# Designing a nanobody against a DUF302 protein

The target is a DUF302 domain-containing protein from Magnetococcales.

Target sequence: MIKQVSGDFSSTVEAAKKALADNGFGVLTEIDVSATLKKKLDVEYPKTLILGACNPKLAHQALQFDADIATLMPCNVVVRENAEGQVEVAAINPEIGKTLTSDATMLEVLEQGTQKLRSALNALS

Starting nanobody, numbered sequentially like the target: QVQLQESGGGLVQPGGSLTLSCAASGYTSILRAMGWFRQAPGKENEGVAAIITFNGRTTYADSVKGRFTISRDNAKDTVYLRMNSLKPEDTAIYYCASVSLLSDSPDGADYWGQGTQVTVSS

A model of the two together, with the target as the first chain:
């Protein structure tokens, strides 16, 4: 899921964090890809920040069902500039997780996570 | 423990090609970037190319765009630098690196290789 936004990079990062929090996601990690590549490898890369977000209530339900599903549990949200300098917010497509189970309870947990993540992205603009 | 082993350097004529490889041993997390620096005689170290391990996206210094290609063998933690249309100004010691994308935490380990010489001359 990709949303193009009209704000600048830093204001979009703050809006994304707020939108995630409003939908029950906590940001557990931040990975500043472009800054790290410049600092450590001396290469330029379009501004790119990865937010490792987690909804603890949904994560708890998934872990009660299958402890190995935890390998998918941080929902990464990326704020990036594209080659045209436009700011985009991208999130993992949760339908990938639906290919890993046929259990109705787990599919419901994934659908709720999808709806909340979509609501967060829709709040941006 | 991550160890980096470069290979593939040597002497080549202008317009020629070389492929450098960098084999990583010891497992590292998917939250890394691997890449290449070079240091020419009398010049500062220069970043050449990098690849992000989890999504395969790449970046290049302007001086090598269109001539060099970085790639990674996902199964073997090996990074390659294919260098085409080599010029005398590409002469340098080329160093492989594997760096953590986790931010300023001191617990992220970064690794550098010993370097391999590439010489482009007639």
């Amino acid at each position: 899921m990709i949303k193009q936004v009209s704000g600048d990079f830093s204001s979009t990062v703050e809006a994304a964090k707020k939108a995630l929090a409003d939908n029950g996601f906590g940001v557990l990690t931040e990975i500043d890809v472009s800054a790290t590549l410049k600092k450590k490898l001396d290469v330029e890369y379009p501004k790119t920040l990865i937010l490792g977000a987690c909804n603890p209530k949904l994560a708890h339900q998934a872990l009660q069902f299958d402890a190995d599903i935890a390998t998918l549990m941080p929902c990464n949200v990326v704020v990036r500039e594209n080659a045209e300098g436009q700011v985009e917010v991208a999130a993992i497509n949760p339908e990938i997780g639906k290919t890993l189970t046929s259990d109705a309870t787990m599919l419901e947990v994934l659908e709720q996570g999808t709806q909340k993540l979509r609501s967060a992205l829709n709040a941006l603009s | 423990q991550v160890q980096l082993q470069e290979s593939g350097g040597g002497l080549v004529q202008p317009g020629g090609s070389l492929t450098l490889s960098c084999a990583a041993s010891g497992y590292t997390s998917i939250l890394r970037a691997m890449g290449w620096f070079r240091q020419a005689p009398g010049k500062e170290n220069e970043g050449v190319a990098a690849i992000i391990t989890f999504n395969g996206r790449t970046t290049y210094a302007d001086s090598v765009k269109g001539r060099f290609t970085i790639s990674r063998d996902n199964a073997k933690d090996t990074v390659y630098l294919r260098m085409n249309s080599l010029k005398p100004e590409d002469t340098a010691i080329y160093y492989c690196a594997s760096v953590s994308l986790l931010s300023d935490s001191p617990d992220g380990a970064d690794y550098w290789g010993q370097g391999t010489q590439v010489t482009v001359s007639s």

Every structure and every effect on binding described here comes from computation, not experiment.

## 1. I52M, F54L and S100T

Do I52M and F54L in CDR2, with S100T in CDR3, make this binder stickier to the target? No, it is predicted to be less sticky than the starting design, our baseline.

In the baseline, I52 rests against target L37 and Y45, F54 meets target I50, and the S100 backbone hydrogen-bonds to target K40. The variant has no reliable pose. Flexible methionine and smaller leucine may fit those hydrophobic surfaces less well, but we cannot separate the three replacements.

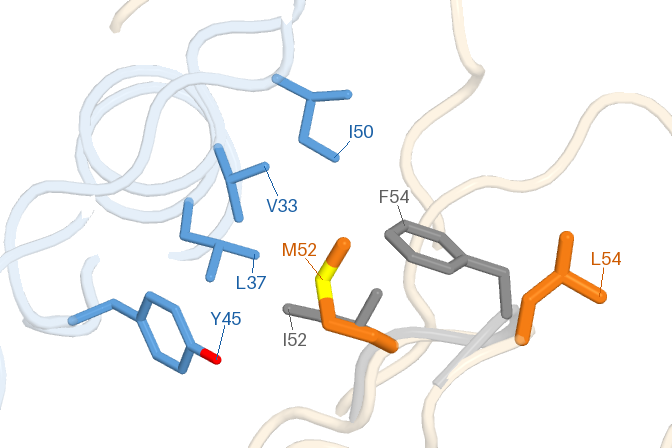
I52M and F54L on the baseline pose near target V33, L37, Y45 and I50, with old side chains gray, new ones orange and target residues blue. Dashes in these pictures mark polar contacts in a single prediction; some don't hold up in repeat predictions, and the text doesn't count them.

## 2. I30R

What is your best estimate: does I30R, in CDR1, strengthen, weaken or preserve binding? It weakens it, by this estimate.

I30 has no steady contact with the target, yet with a charged arginine there the binder cannot be placed confidently. The contacts do not explain the loss.

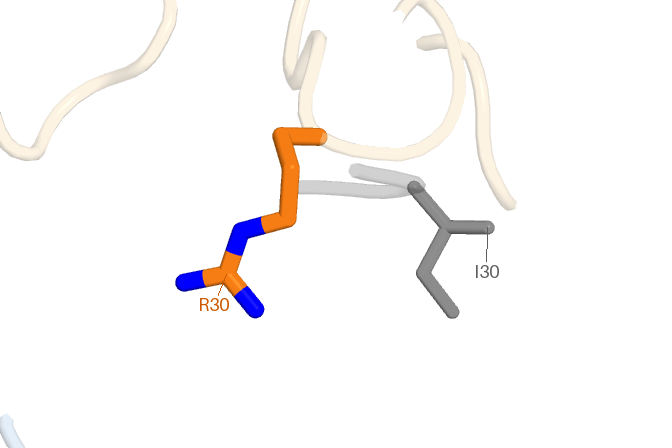
I30R on the baseline pose, with no target residue close enough to draw.

## 3. R57L and T59I

Is binding gained or reduced with R57L and T59I, both in CDR2? Reduced, the prediction says.

R57 lies against target Y45, close to the like charge of target R80. T59 touches target V43 and Y45 and hydrogen-bonds to the backbone of E44. Leucine removes the charge, but isoleucine has no hydroxyl to offer that backbone, which may be the cost. The variant's pose is too uncertain to tell.

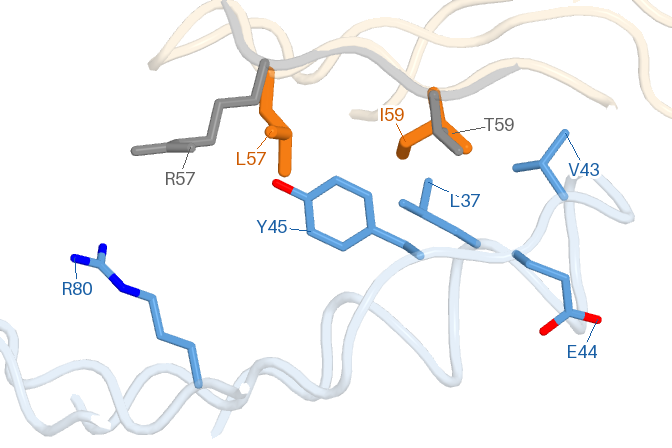
T59I and R57L on the baseline pose near target L37, V43, E44, Y45 and R80.

## 4. I52L, T59Q and D110T

Do I52L and T59Q in CDR2, with D110T in CDR3, make the binder stickier? No, less sticky in the model.

Besides altering the residues that meet the target's V43 to Y45 loop, this variant removes the charge that lets D110 form a salt bridge with target K40. That is a plausible loss, though no dependable pose emerges and any of the three could contribute.

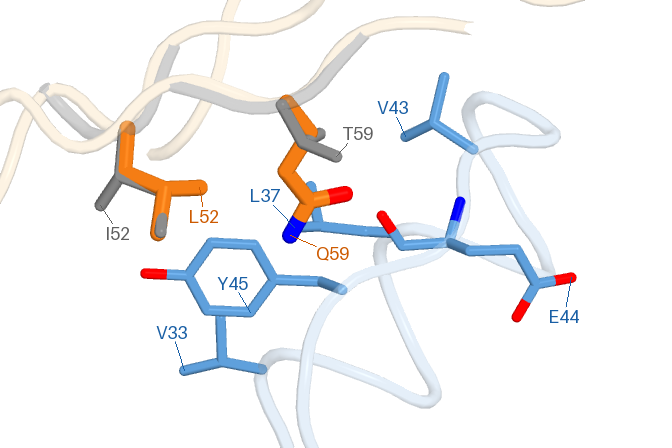
I52L and T59Q on the baseline pose near target V33, L37, V43, E44 and Y45.

## 5. L102I

Would you estimate that L102I, in CDR3, strengthens, weakens or preserves binding? It roughly preserves it, by this estimate.

Leucine and isoleucine both sit against I31 on a target strand, so this contact seems to accept either hydrophobic shape. The baseline keeps L102.

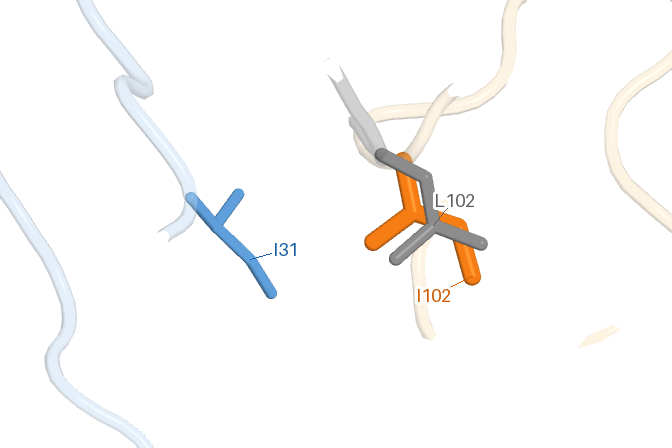
L102I beside target I31.

## 6. F54Y and R57G

Is binding gained or reduced with F54Y and R57G in CDR2? The prediction is a gain, and both replacements enter the baseline.

Tyrosine keeps the ring contact with target I50. Glycine only grazes target Y45, but it removes a positive charge near target R80. Relieved repulsion may help, although the two effects are not isolated.

Elsewhere, binder F37 gains contact with target D42, and binder T59 with target E44. At target K40, binder S103 gains a hydrogen bond, while S100 loses its backbone bond and D110 its packing.

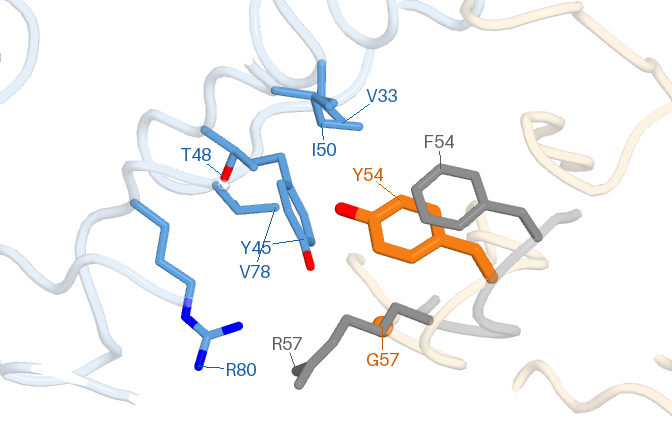
F54Y and R57G near target V33, Y45, T48, I50, V78 and R80.

## 7. T59F and L102I

Do T59F in CDR2 and L102I in CDR3 make the binder stickier? No, it is predicted to be far less sticky, and its pose is unresolved.

L102I alone made little difference on the earlier baseline, so suspicion falls on T59F. Threonine nestles against target V43, E44 and Y45 while bonding to the E44 backbone. Phenylalanine is much larger and lacks the hydroxyl.

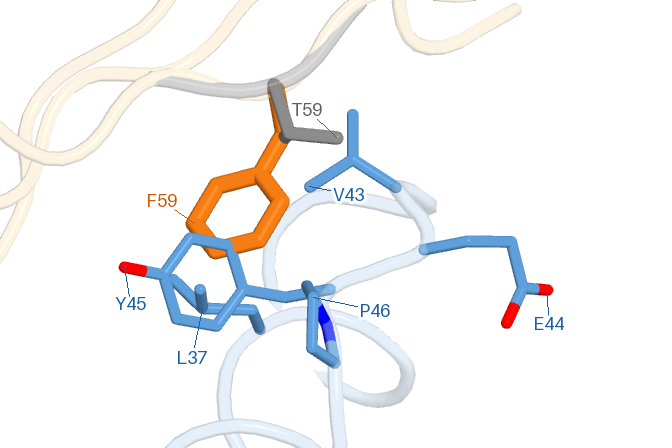
T59F on the baseline pose near target L37, V43, E44, Y45 and P46.

## 8. I52G, G108R and A109V

What is your estimate for I52G in CDR2, with G108R and A109V in CDR3? They weaken binding greatly, by this estimate.

Glycine strips away the side chain that covers target L37 and Y45. Binder G108 and A109 make backbone hydrogen bonds with K39 and K40 of the target helix, and arginine would bring positive charge toward those lysines. Either change could hurt, but there is no trustworthy pose to check.

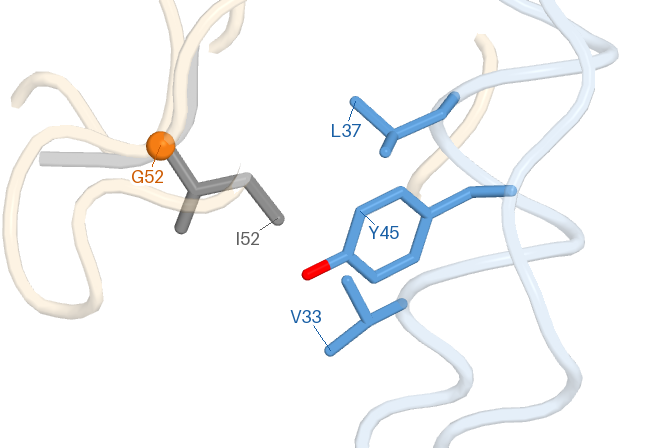
I52G on the baseline pose near target V33, L37 and Y45.

## 9. D107W and G108Q

Is binding gained or reduced with D107W and G108Q in CDR3? Sharply reduced, according to the prediction.

D107 only brushes target K39, while G108 bonds to its backbone. The replacements add bulk and remove a negative charge beside a lysine, which may suit this helix poorly. The model finds no convincing placement for the variant.

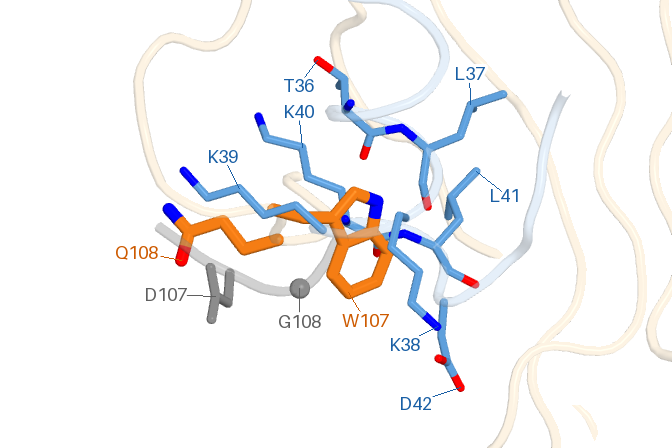
D107W and G108Q on the baseline pose near target residues T36 through D42.

## 10. I52L, T58A and G108T

Do I52L and T58A in CDR2, with G108T in CDR3, make the binder stickier? Yes, it is predicted to be stickier, and all three carry forward.

L52 keeps target L37 and Y45 and also reaches V33. Binder position 58 still only skims target Y45. T108 gives up the backbone bond to target K39, and the binder also loses the D104 salt bridge to K39 and the A109 backbone bond to K40.

Broader hydrophobic contact may outweigh these losses, though leucine is not tested alone. It also appeared in variant 4, so that result is no verdict on I52L itself.

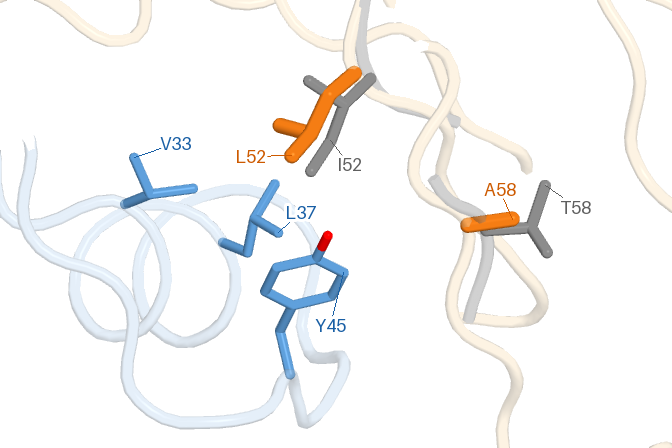
I52L and T58A near target V33, L37 and Y45.

## 11. N55D

Does N55D, in CDR2, strengthen, weaken or preserve binding, by your best estimate? It strengthens it, by this one, and D55 joins the baseline.

Asparagine makes only glancing contact with target Y45. Aspartate, similar in size but negative, forms a salt bridge with R80 on a target strand, and binder Y54 gains contact with target I92. This replacement comes alone, so the gain belongs to it, most likely through the charge pairing.

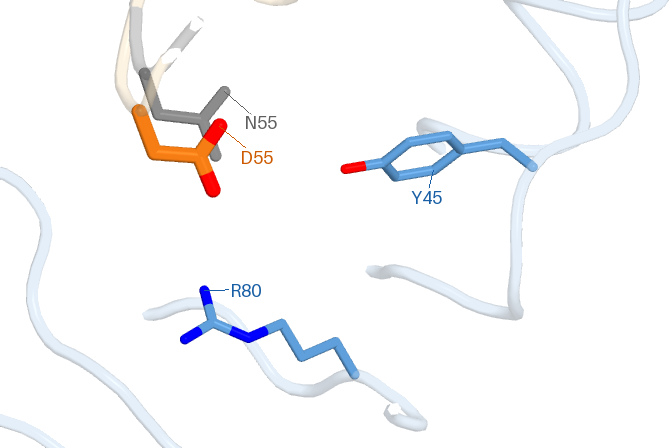
N55D near target Y45 and R80.

## 12. G35P, L101F and L102G

Is binding gained or reduced with G35P in CDR1 and L101F and L102G in CDR3? Predicted binding is greatly reduced, with no settled pose.

Binder G35 scarcely reaches target L41, and proline would constrain its backbone. L101 lies on target V33 and T36, where a ring may fit poorly, while glycine at 102 removes the side chain covering target I31. Their shares of the loss are unknown.

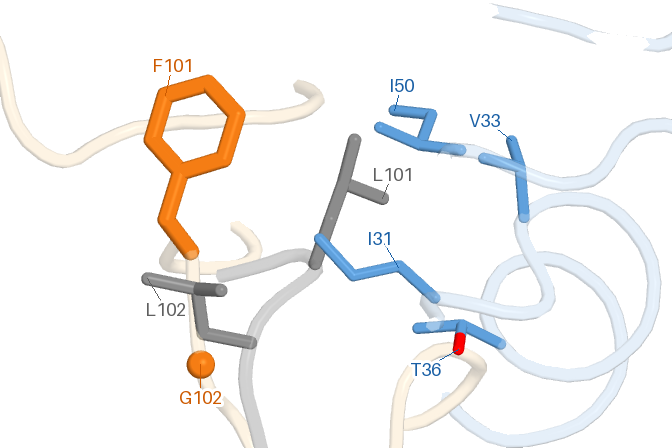
L101F and L102G on the baseline pose near target I31, V33, T36 and I50.

## 13. G35E and L52F

Do G35E in CDR1 and L52F in CDR2 make the binder stickier? No, the model makes it much less sticky.

Glutamate introduces charge near hydrophobic target L41, and phenylalanine enlarges a side chain already meeting target V33, L37 and Y45. Crowding is possible at either site, but the pose is too doubtful to show it.

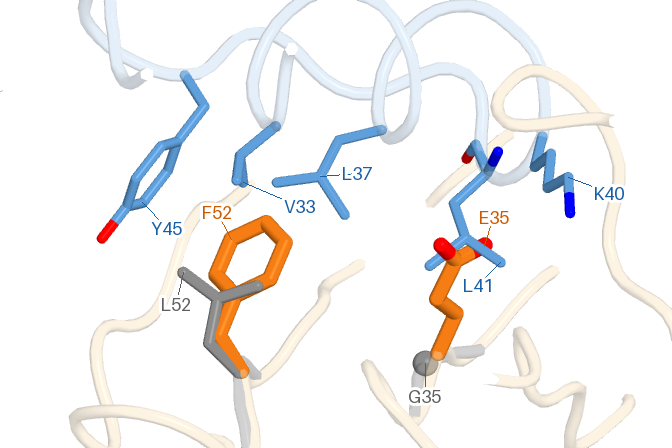
L52F and G35E on the baseline pose near target V33, L37, K40, L41 and Y45.

## 14. V99Y, L101Y and D110Y

How would you estimate the effect of V99Y, L101Y and D110Y, all in CDR3? They weaken binding considerably, by this estimate.

All three positions face the target helix: V99 meets K40 and L41, L101 meets V33 and T36, and D110 pairs with K40. Three tyrosines add bulk and remove the charge behind that salt bridge. With no credible pose, these remain inferred causes.

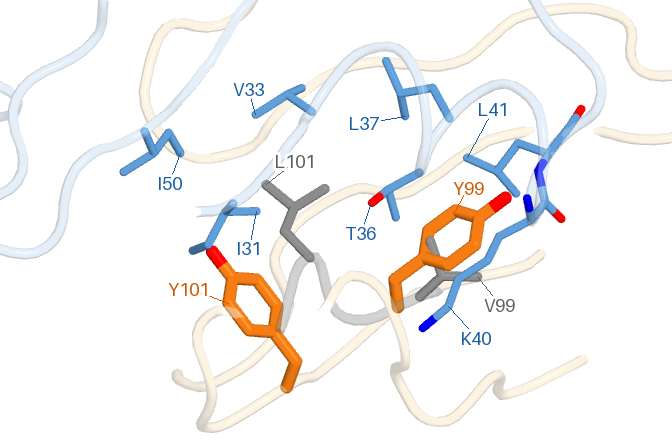
L101Y and V99Y on the baseline pose near target I31, V33, T36, L37, K40, L41 and I50.

## 15. S100W

Is binding gained or reduced with S100W in CDR3? Heavily reduced, as computed.

In the current baseline, S100 again has a backbone hydrogen bond to target K40, and tryptophan keeps it. The contacts therefore do not explain the drop. Perhaps the loop accommodates so large a ring poorly.

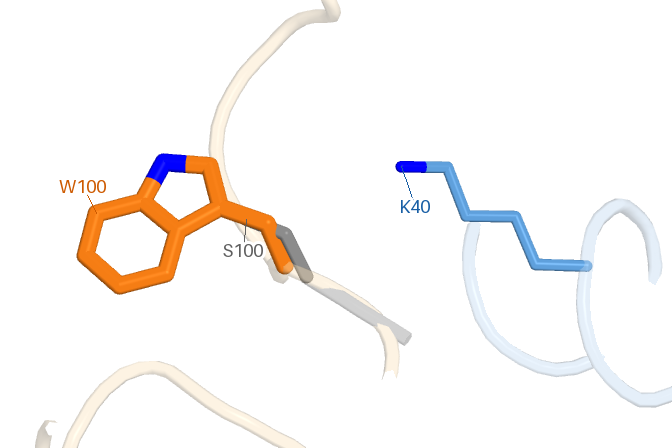
S100W beside target K40.

## 16. L31Y and D55Y

Do L31Y in CDR1 and D55Y in CDR2 make the binder stickier? No, it is expected to be far less sticky.

Binder L31 lightly touches target I31, I50 and N76, whereas Y31 presses against I31 and N76. Y55 meets target I50 and V78, and both tyrosines hydrogen-bond to target N76. Binder G57 and L101 also gain contacts.

However, the salt bridge to target R80 disappears, L52 leaves target L37, and Y54 leaves target I50 and V78. The new contacts apparently do not repay those losses.

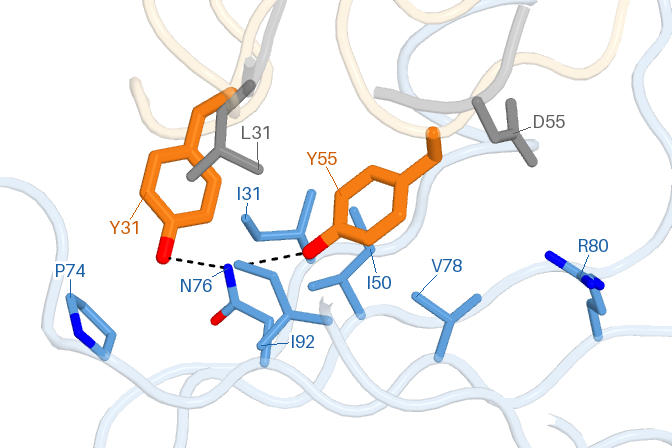
L31Y and D55Y near target I31, I50, P74, N76, V78, R80 and I92.

## 17. S29D, S100D and P106G

Would you estimate that S29D in CDR1, with S100D and P106G in CDR3, strengthens, weakens or preserves binding? The combination strengthens it, by this estimate, and all three are kept.

Neither aspartate has a steady target contact, so position 100 gives up its bond to target K40. G106 makes a backbone hydrogen bond to target K39, where proline had no steady contact. Binder S105 and A109 gain backbone bonds to target K40, while Y54 loses target V78.

Glycine may free the loop to settle against the helix, and added negative charge may suit the lysines, but no replacement can take sole credit.

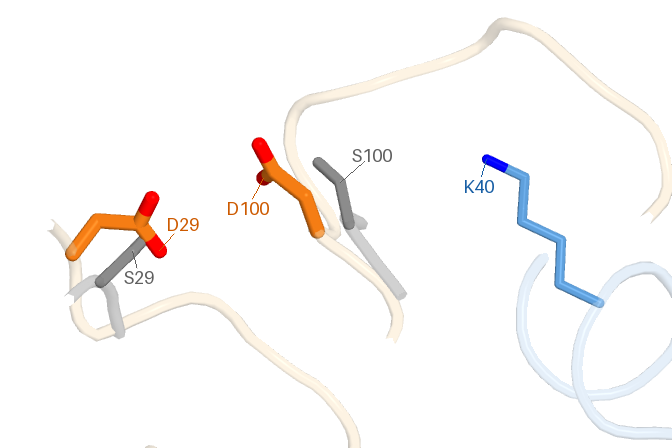
S100D and S29D, with target K40 drawn.

## What the target wants

The best design is variant 17: QVQLQESGGGLVQPGGSLTLSCAASGYTDILRAMGWFRQAPGKENEGVAAILTYDGGATYADSVKGRFTISRDNAKDTVYLRMNSLKPEDTAIYYCASVDLLSDSGDTADYWGQGTQVTVSS

It carries S29D, I52L, F54Y, N55D, R57G, T58A, S100D, P106G and G108T. Its predicted binding is far better than the start's, though the modelled interface is only moderately confident.

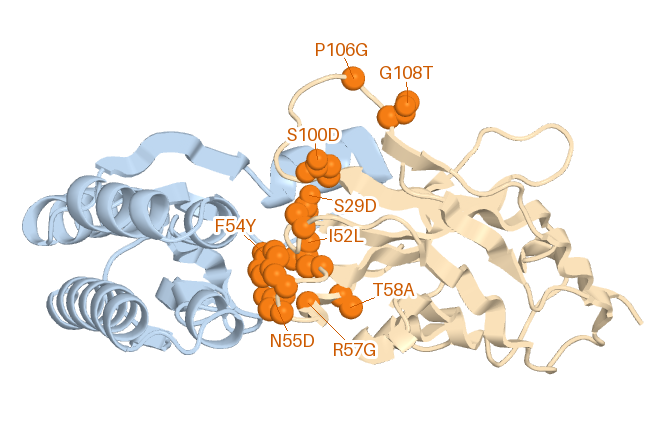
The final complex, with the target pale blue, the binder pale orange and side chains that differ from the start as orange spheres.

The predictions favor a CDR2 with leucine at 52 against target V33, L37 and Y45, and an aromatic ring at 54 against target I50 and I92. Aspartate at 55, paired with target R80, is the only gain traced to a single replacement. Threonine at 59 supplies a small, hydrogen-bonding side chain for the target's V43 to Y45 loop.

In CDR3, they favor aliphatic side chains at 99, against target K40 and L41, and at 102, against target I31. Target K39 and K40 are met by salt bridges from binder D107 and D110 respectively, and by backbone bonds from S105, G106 and A109. Untested framework contacts also contribute to the modelled interface, with binder F37 on target L41 and D42 and the G47 backbone bonded to D42. Binder I30 rests on target N93.

The predictions argue against arginine at 30 and tryptophan at 100. More tentatively, since these changes came in groups, they disfavor positive charge near target R80, replacing T59, removing the charge at 55, 107 or 110, swapping a hydrophobic contact residue for glycine, and adding large rings along the target helix.